The target was an insertion element IS402-like domain-containing protein from Luteibacter, or possibly one domain of it.

Target sequence: MINDELWQQLAESLPGVPWGRKLHGKRDRAVFEVMAYLAVNGGHWFDVAPGGAGPSGLLCWRRYLAWREAGAWPELWRTLHAGLLAMGHGVAPRVPGHAVADMAPASFWASQRRSDAVAEAAG

Starting antibody Fv, with the heavy and light chains each numbered sequentially: VH: EVKLEESGGGLVQPGGSMKLSCVASGITLSKYFVSWVRQSPEKGLEWVAEIFPLKPDEATHYAASVKGRFTISRDDSKSSVYLQMNNLRPEDTGIYYCTTLNLALEVFDYWGQGTSLTVSS VL: DIVLTQSPASLAVSLGQRATISCRASESLDLAGEDDLNWFQQRPGQPPKLLIYAASNLYSGVPARFSGSGSGTDFSLNIHPMEEDDTAMYFCQQMNKLPYTFGGGTKLEIK

Every structure and binding outcome here came from computation, and none was measured at the bench.

The first trial changed heavy glutamate 106 to aspartate, and against the baseline, our starting design, the variant was predicted to bind more weakly. Glu106 sat in CDR-H3, where it formed salt bridges with the target's Arg27 and Arg63. The variant could not be placed with confidence, so its contacts were unknown. Aspartate keeps the charge but is one carbon shorter, which suggested that reach mattered here.

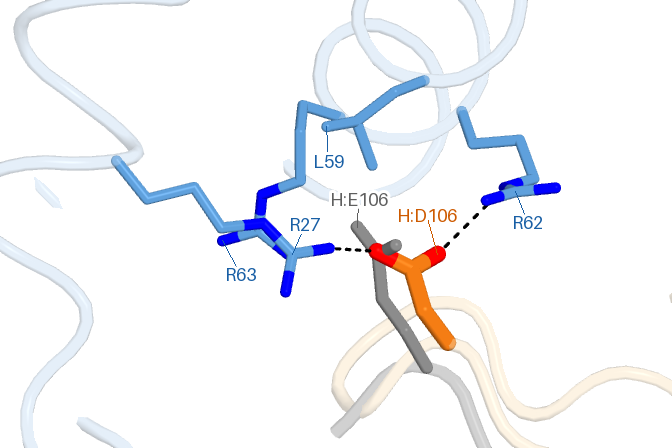
Heavy glutamate 106 to aspartate near target Arg27, Arg62 and Arg63, with the old side chain gray, the new one orange and the target's residues blue. In every panel, a dashed line is a polar contact in that particular model; only those that persist from model to model count as bonds in the text.

Changing the same heavy glutamate 106 to alanine was expected to make binding much weaker. Again there was no reliable pose. Alanine has neither the length nor the charge to pair with those arginines, so the two trials together pointed to a need for both.

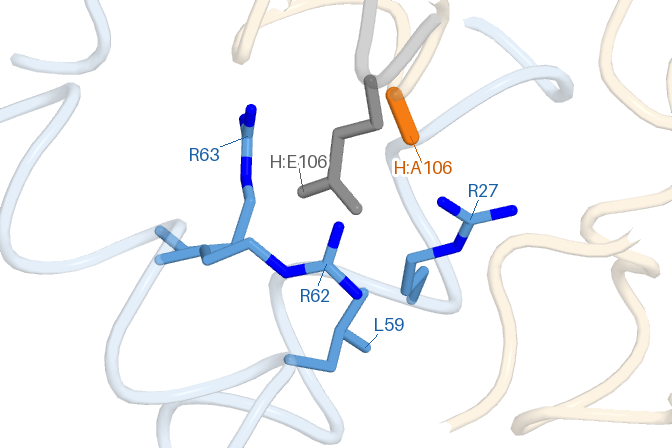
Heavy glutamate 106 to alanine, with target Arg27, Leu59, Arg62 and Arg63.

Introduced into the baseline, heavy phenylalanine 33 to histidine produced a predicted loss in binding. Phe33, in CDR-H1, lay against Trp61, Arg62 and Leu65 on a target helix. The variant's position was uncertain, but a smaller, more polar ring was probably a poorer partner for that largely greasy patch.

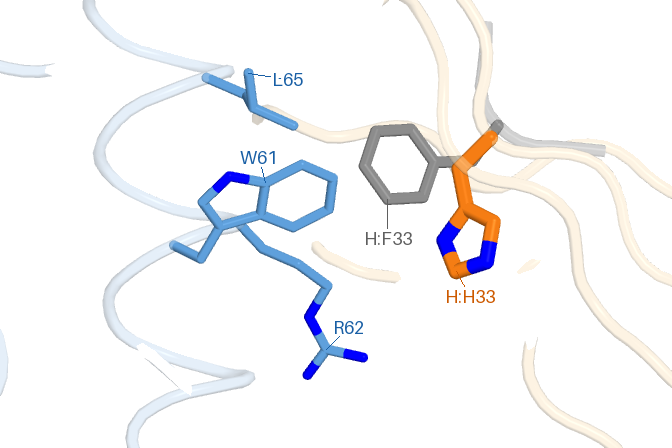
Heavy phenylalanine 33 to histidine, with target Trp61, Arg62 and Leu65.

Heavy leucine 103 to alanine left the modelled hold on the target far looser. This CDR-H3 leucine had rested against the target's Ala66 and made a backbone hydrogen bond to Arg63. No trustworthy pose emerged. Since alanine retains the backbone, the likely cost was the missing hydrophobic bulk, whether it served the contact or the shape of the loop.

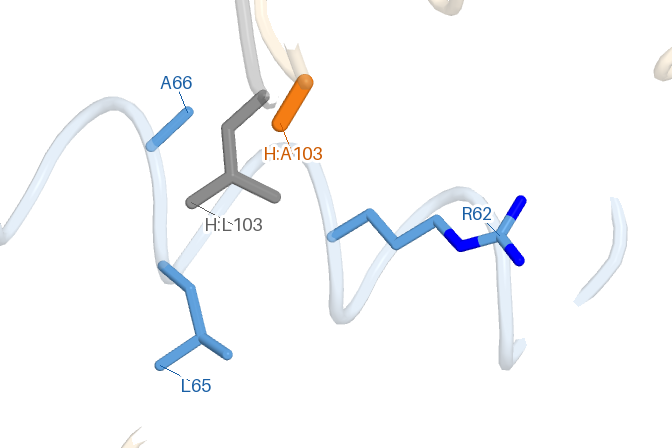
Heavy leucine 103 to alanine, with target Arg62, Leu65 and Ala66.

Next came heavy phenylalanine 33 to arginine, and this variant was computed to bind much more weakly than the baseline. It too failed to settle convincingly on the target. Like histidine, arginine gave up the nonpolar ring that had covered Trp61 and Leu65, and it may also have been repelled by the target's Arg62.

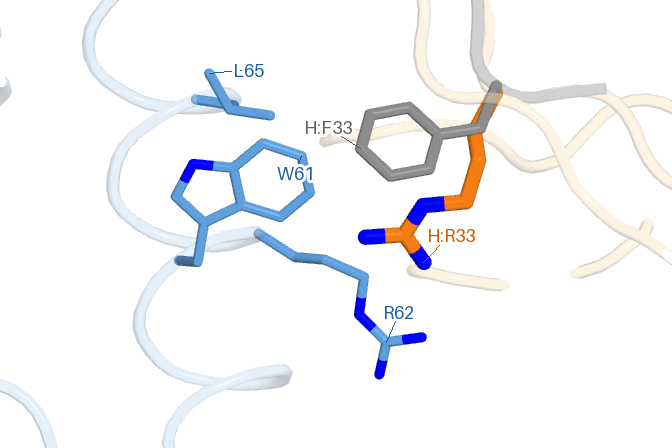
Heavy phenylalanine 33 to arginine, with the variant laid onto the earlier design's pose beside target Trp61, Arg62 and Leu65.

Changing heavy leucine 101 to aspartate was expected to weaken binding greatly. Leu101, in CDR-H3, only grazed the target's Arg62, and the variant yielded no dependable pose. An acid near an arginine might sound attractive, but the leucine may have been supporting its own loop in a way that a charged group could not.

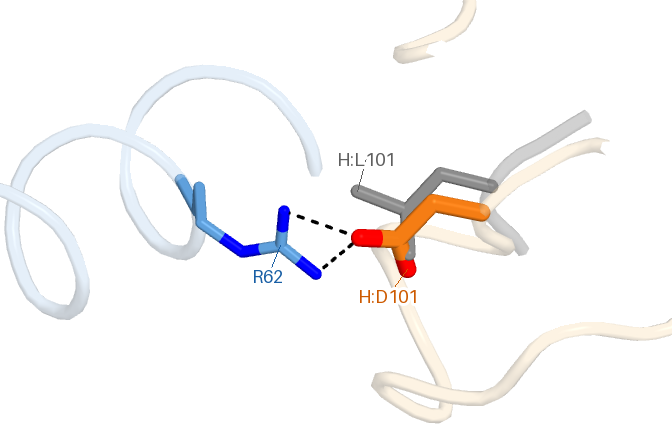
Heavy leucine 101 to aspartate, with target Arg62.

In the light chain, asparagine 96 to histidine produced a predicted gain in binding. This CDR-L3 asparagine had just brushed the target's Ser56, and the histidine made no lasting target contact. Elsewhere, heavy Lys31 gained a salt bridge with target Glu69 and light Leu31 came against Pro55, while light Lys97 left Pro50. The benefit was therefore probably indirect, perhaps through how the loops were seated. This variant became the baseline.

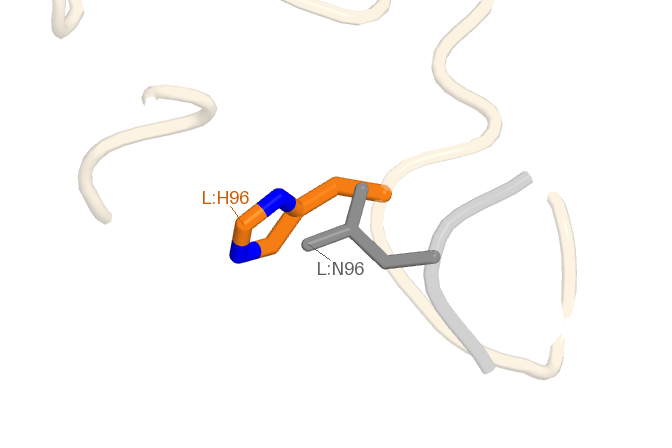
Light asparagine 96 to histidine, with no target residue close enough to be drawn.

Light alanine 32 to leucine left the computed hold tighter. Both side chains, in CDR-L1, leaned on the target's Lys26 and Arg27. Those residues have long hydrocarbon stems beneath their charges, and a larger side chain plausibly covered more of them. Heavy Leu54 lost its packing on target Trp61, as did light Leu31 on Gly54, but the edit was carried forward.

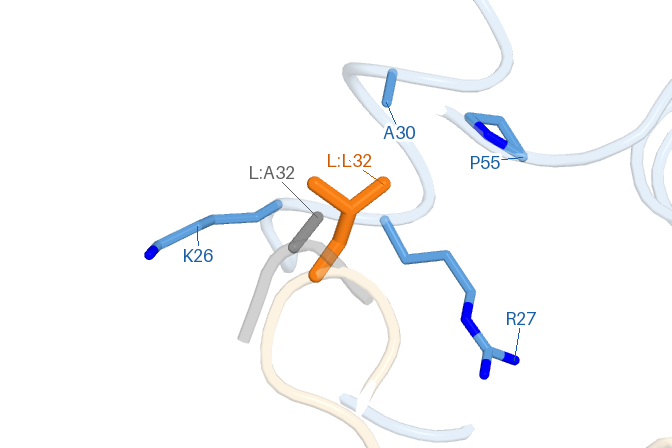
Light alanine 32 to leucine, with target Lys26, Arg27, Ala30 and Pro55.

We then come to heavy leucine 54 to glutamate, a variant that was predicted to bind more tightly than the baseline. By this point the CDR-H2 leucine made only glancing contact with the target's Leu65 and Arg68. Glutamate formed a salt bridge with Arg68, and neighboring heavy Lys55 settled against target Phe46. Trading a marginal hydrophobic contact for a charge pair seemed the likely explanation, and this edit joined the baseline.

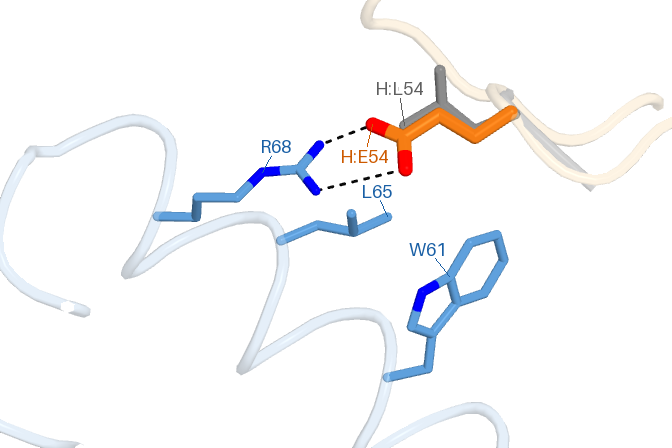
Heavy leucine 54 to glutamate, with target Trp61, Leu65 and Arg68.

Changing heavy lysine 31 to arginine was expected to make little difference to binding. The CDR-H1 lysine had a salt bridge with target Glu69, whereas arginine scarcely reached that residue, despite carrying the same charge. Heavy Leu103 picked up a contact with target Arg62, which may have compensated. The baseline kept its lysine.

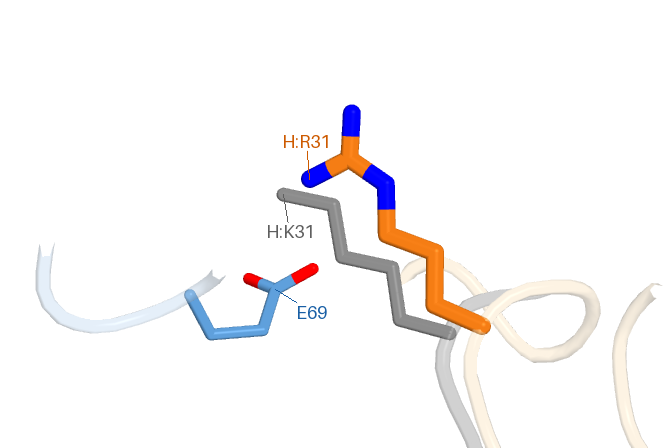
Heavy lysine 31 to arginine, with target Glu69.

Introduced into the baseline, heavy leucine 101 to glutamate brought a predicted loss in binding. Where leucine had hardly met the target's Arg62, glutamate formed a salt bridge with it, and so did heavy Glu50. But heavy Glu106 lost the bridge it had by then acquired to that arginine, and heavy Lys55 came away from target Phe46. The new pairs appeared to displace an existing one. With both acids faring poorly at position 101, the uncharged leucine looked better suited, and it stayed.

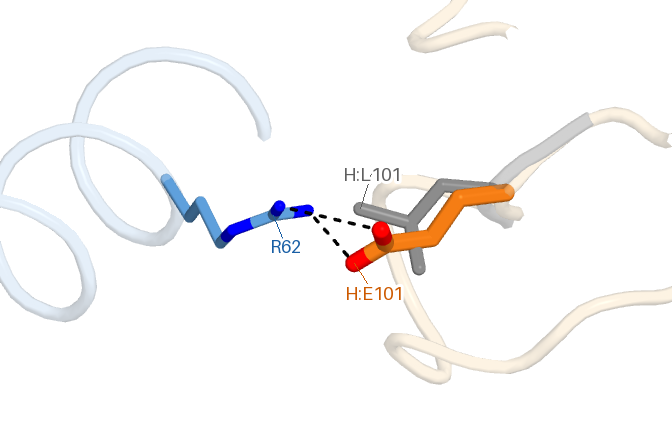
Heavy leucine 101 to glutamate, with target Arg62.

Light glycine 33 to arginine left the modelled hold about as it was. The CDR-L1 glycine had no persistent target contact. The arginine variant added a backbone hydrogen bond to target Lys22, but heavy Glu106 lost its salt bridge with Arg62. The changes may have cancelled, and the edit was not kept.

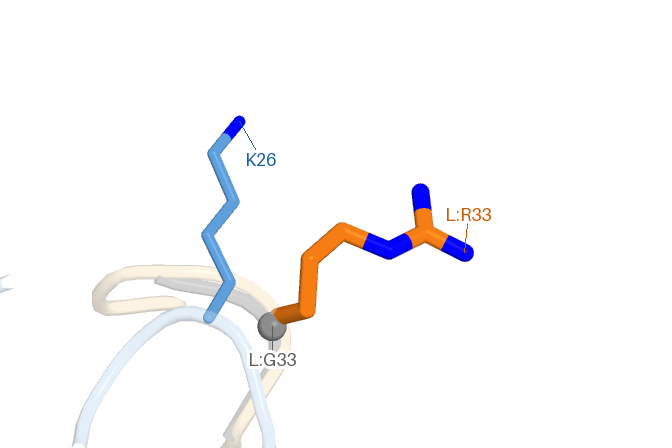
Light glycine 33 to arginine, with target Lys26.

With light leucine 32 to glutamine, variant and baseline were predicted to bind about equally. Glutamine kept leucine's contacts with target Lys26 and Arg27 and extended to Ala30. It also added a hydrogen bond between its backbone and that of Arg27, and another to the backbone of Ala53, while heavy Lys55 slipped off target Phe46. A polar side chain of similar size evidently served here too, but leucine remained.

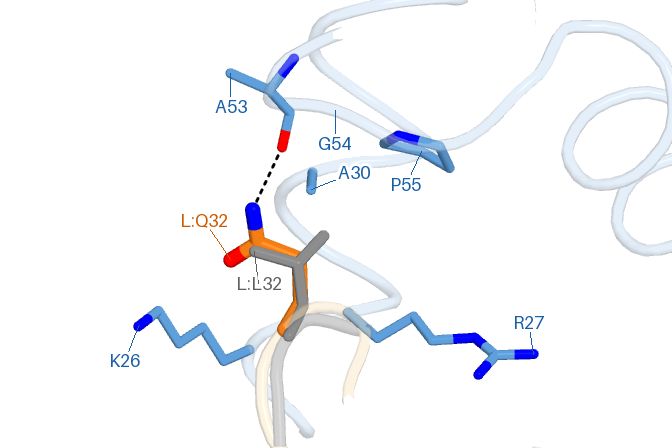
Light leucine 32 to glutamine, with target Lys26, Arg27, Ala30 and Ala53.

Changing light aspartate 36 to alanine was expected to leave binding essentially unchanged. This CDR-L1 aspartate had salt bridges with target Arg21 and Arg27, and alanine made no stable contact. Heavy Glu106 exchanged Arg62 for Arg27, and light Leu31 lost its backbone hydrogen bond to Arg27. Other acids, including light Glu34, may have covered for the missing charge. The edit was set aside.

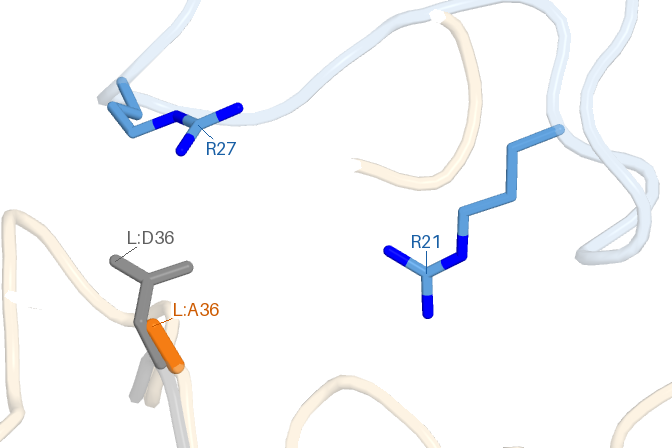
Light aspartate 36 to alanine, with target Arg21 and Arg27.

Introduced into the baseline, light leucine 32 to phenylalanine produced no net change in computed binding. The ring kept the contacts with target Lys26 and Arg27 and spread onto Ala30, Gly54 and Pro55, while light Leu31 lost its backbone hydrogen bond to Arg27. Position 32 seemed to reward something larger than alanine, with little preference among the three replacements. Leucine was retained.

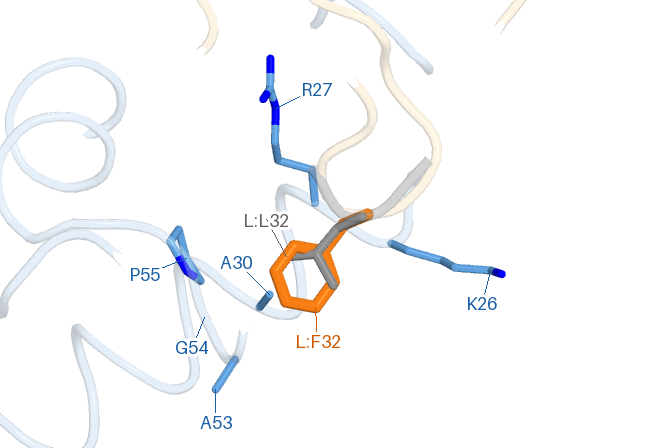
Light leucine 32 to phenylalanine, with target Lys26, Arg27, Ala30, Gly54 and Pro55.

The best design overall thus carried light asparagine 96 to histidine, light alanine 32 to leucine and heavy leucine 54 to glutamate. It had a confidently modelled interface and was predicted to bind far better than the start.

Its sequence was: VH: EVKLEESGGGLVQPGGSMKLSCVASGITLSKYFVSWVRQSPEKGLEWVAEIFPEKPDEATHYAASVKGRFTISRDDSKSSVYLQMNNLRPEDTGIYYCTTLNLALEVFDYWGQGTSLTVSS VL: DIVLTQSPASLAVSLGQRATISCRASESLDLLGEDDLNWFQQRPGQPPKLLIYAASNLYSGVPARFSGSGSGTDFSLNIHPMEEDDTAMYFCQQMHKLPYTFGGGTKLEIK

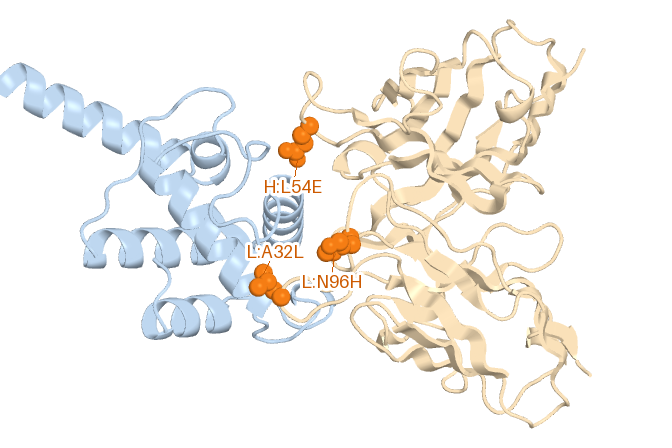
The whole final complex, with the target pale blue, the binder pale orange and the side chains that differ from the start as orange spheres.

So what did this target want? The predictions favored hydrophobic side chains against its helix from Leu58 to Ala66, notably phenylalanine at heavy 33 and leucine at heavy 103, with heavy Phe52 also contributing contacts. They favored acids long enough to reach its arginines: heavy Glu106 for Arg62 and Arg63, and heavy Glu54 for Arg68. Against its Lys26 and Arg27, they preferred more bulk than alanine at light 32, and away from direct contact they preferred histidine to asparagine at light 96. Light Glu34 and Asp36 paired with target Arg21 and Arg27, although Asp36 appeared dispensable.

The predictions argued against shortening heavy 106, trimming heavy 103, putting polar or positive groups at heavy 33, and placing an acid at heavy 101. Even on this arginine-rich surface, an extra salt bridge did not guarantee a predicted gain, and each new contact had to be weighed against those it displaced.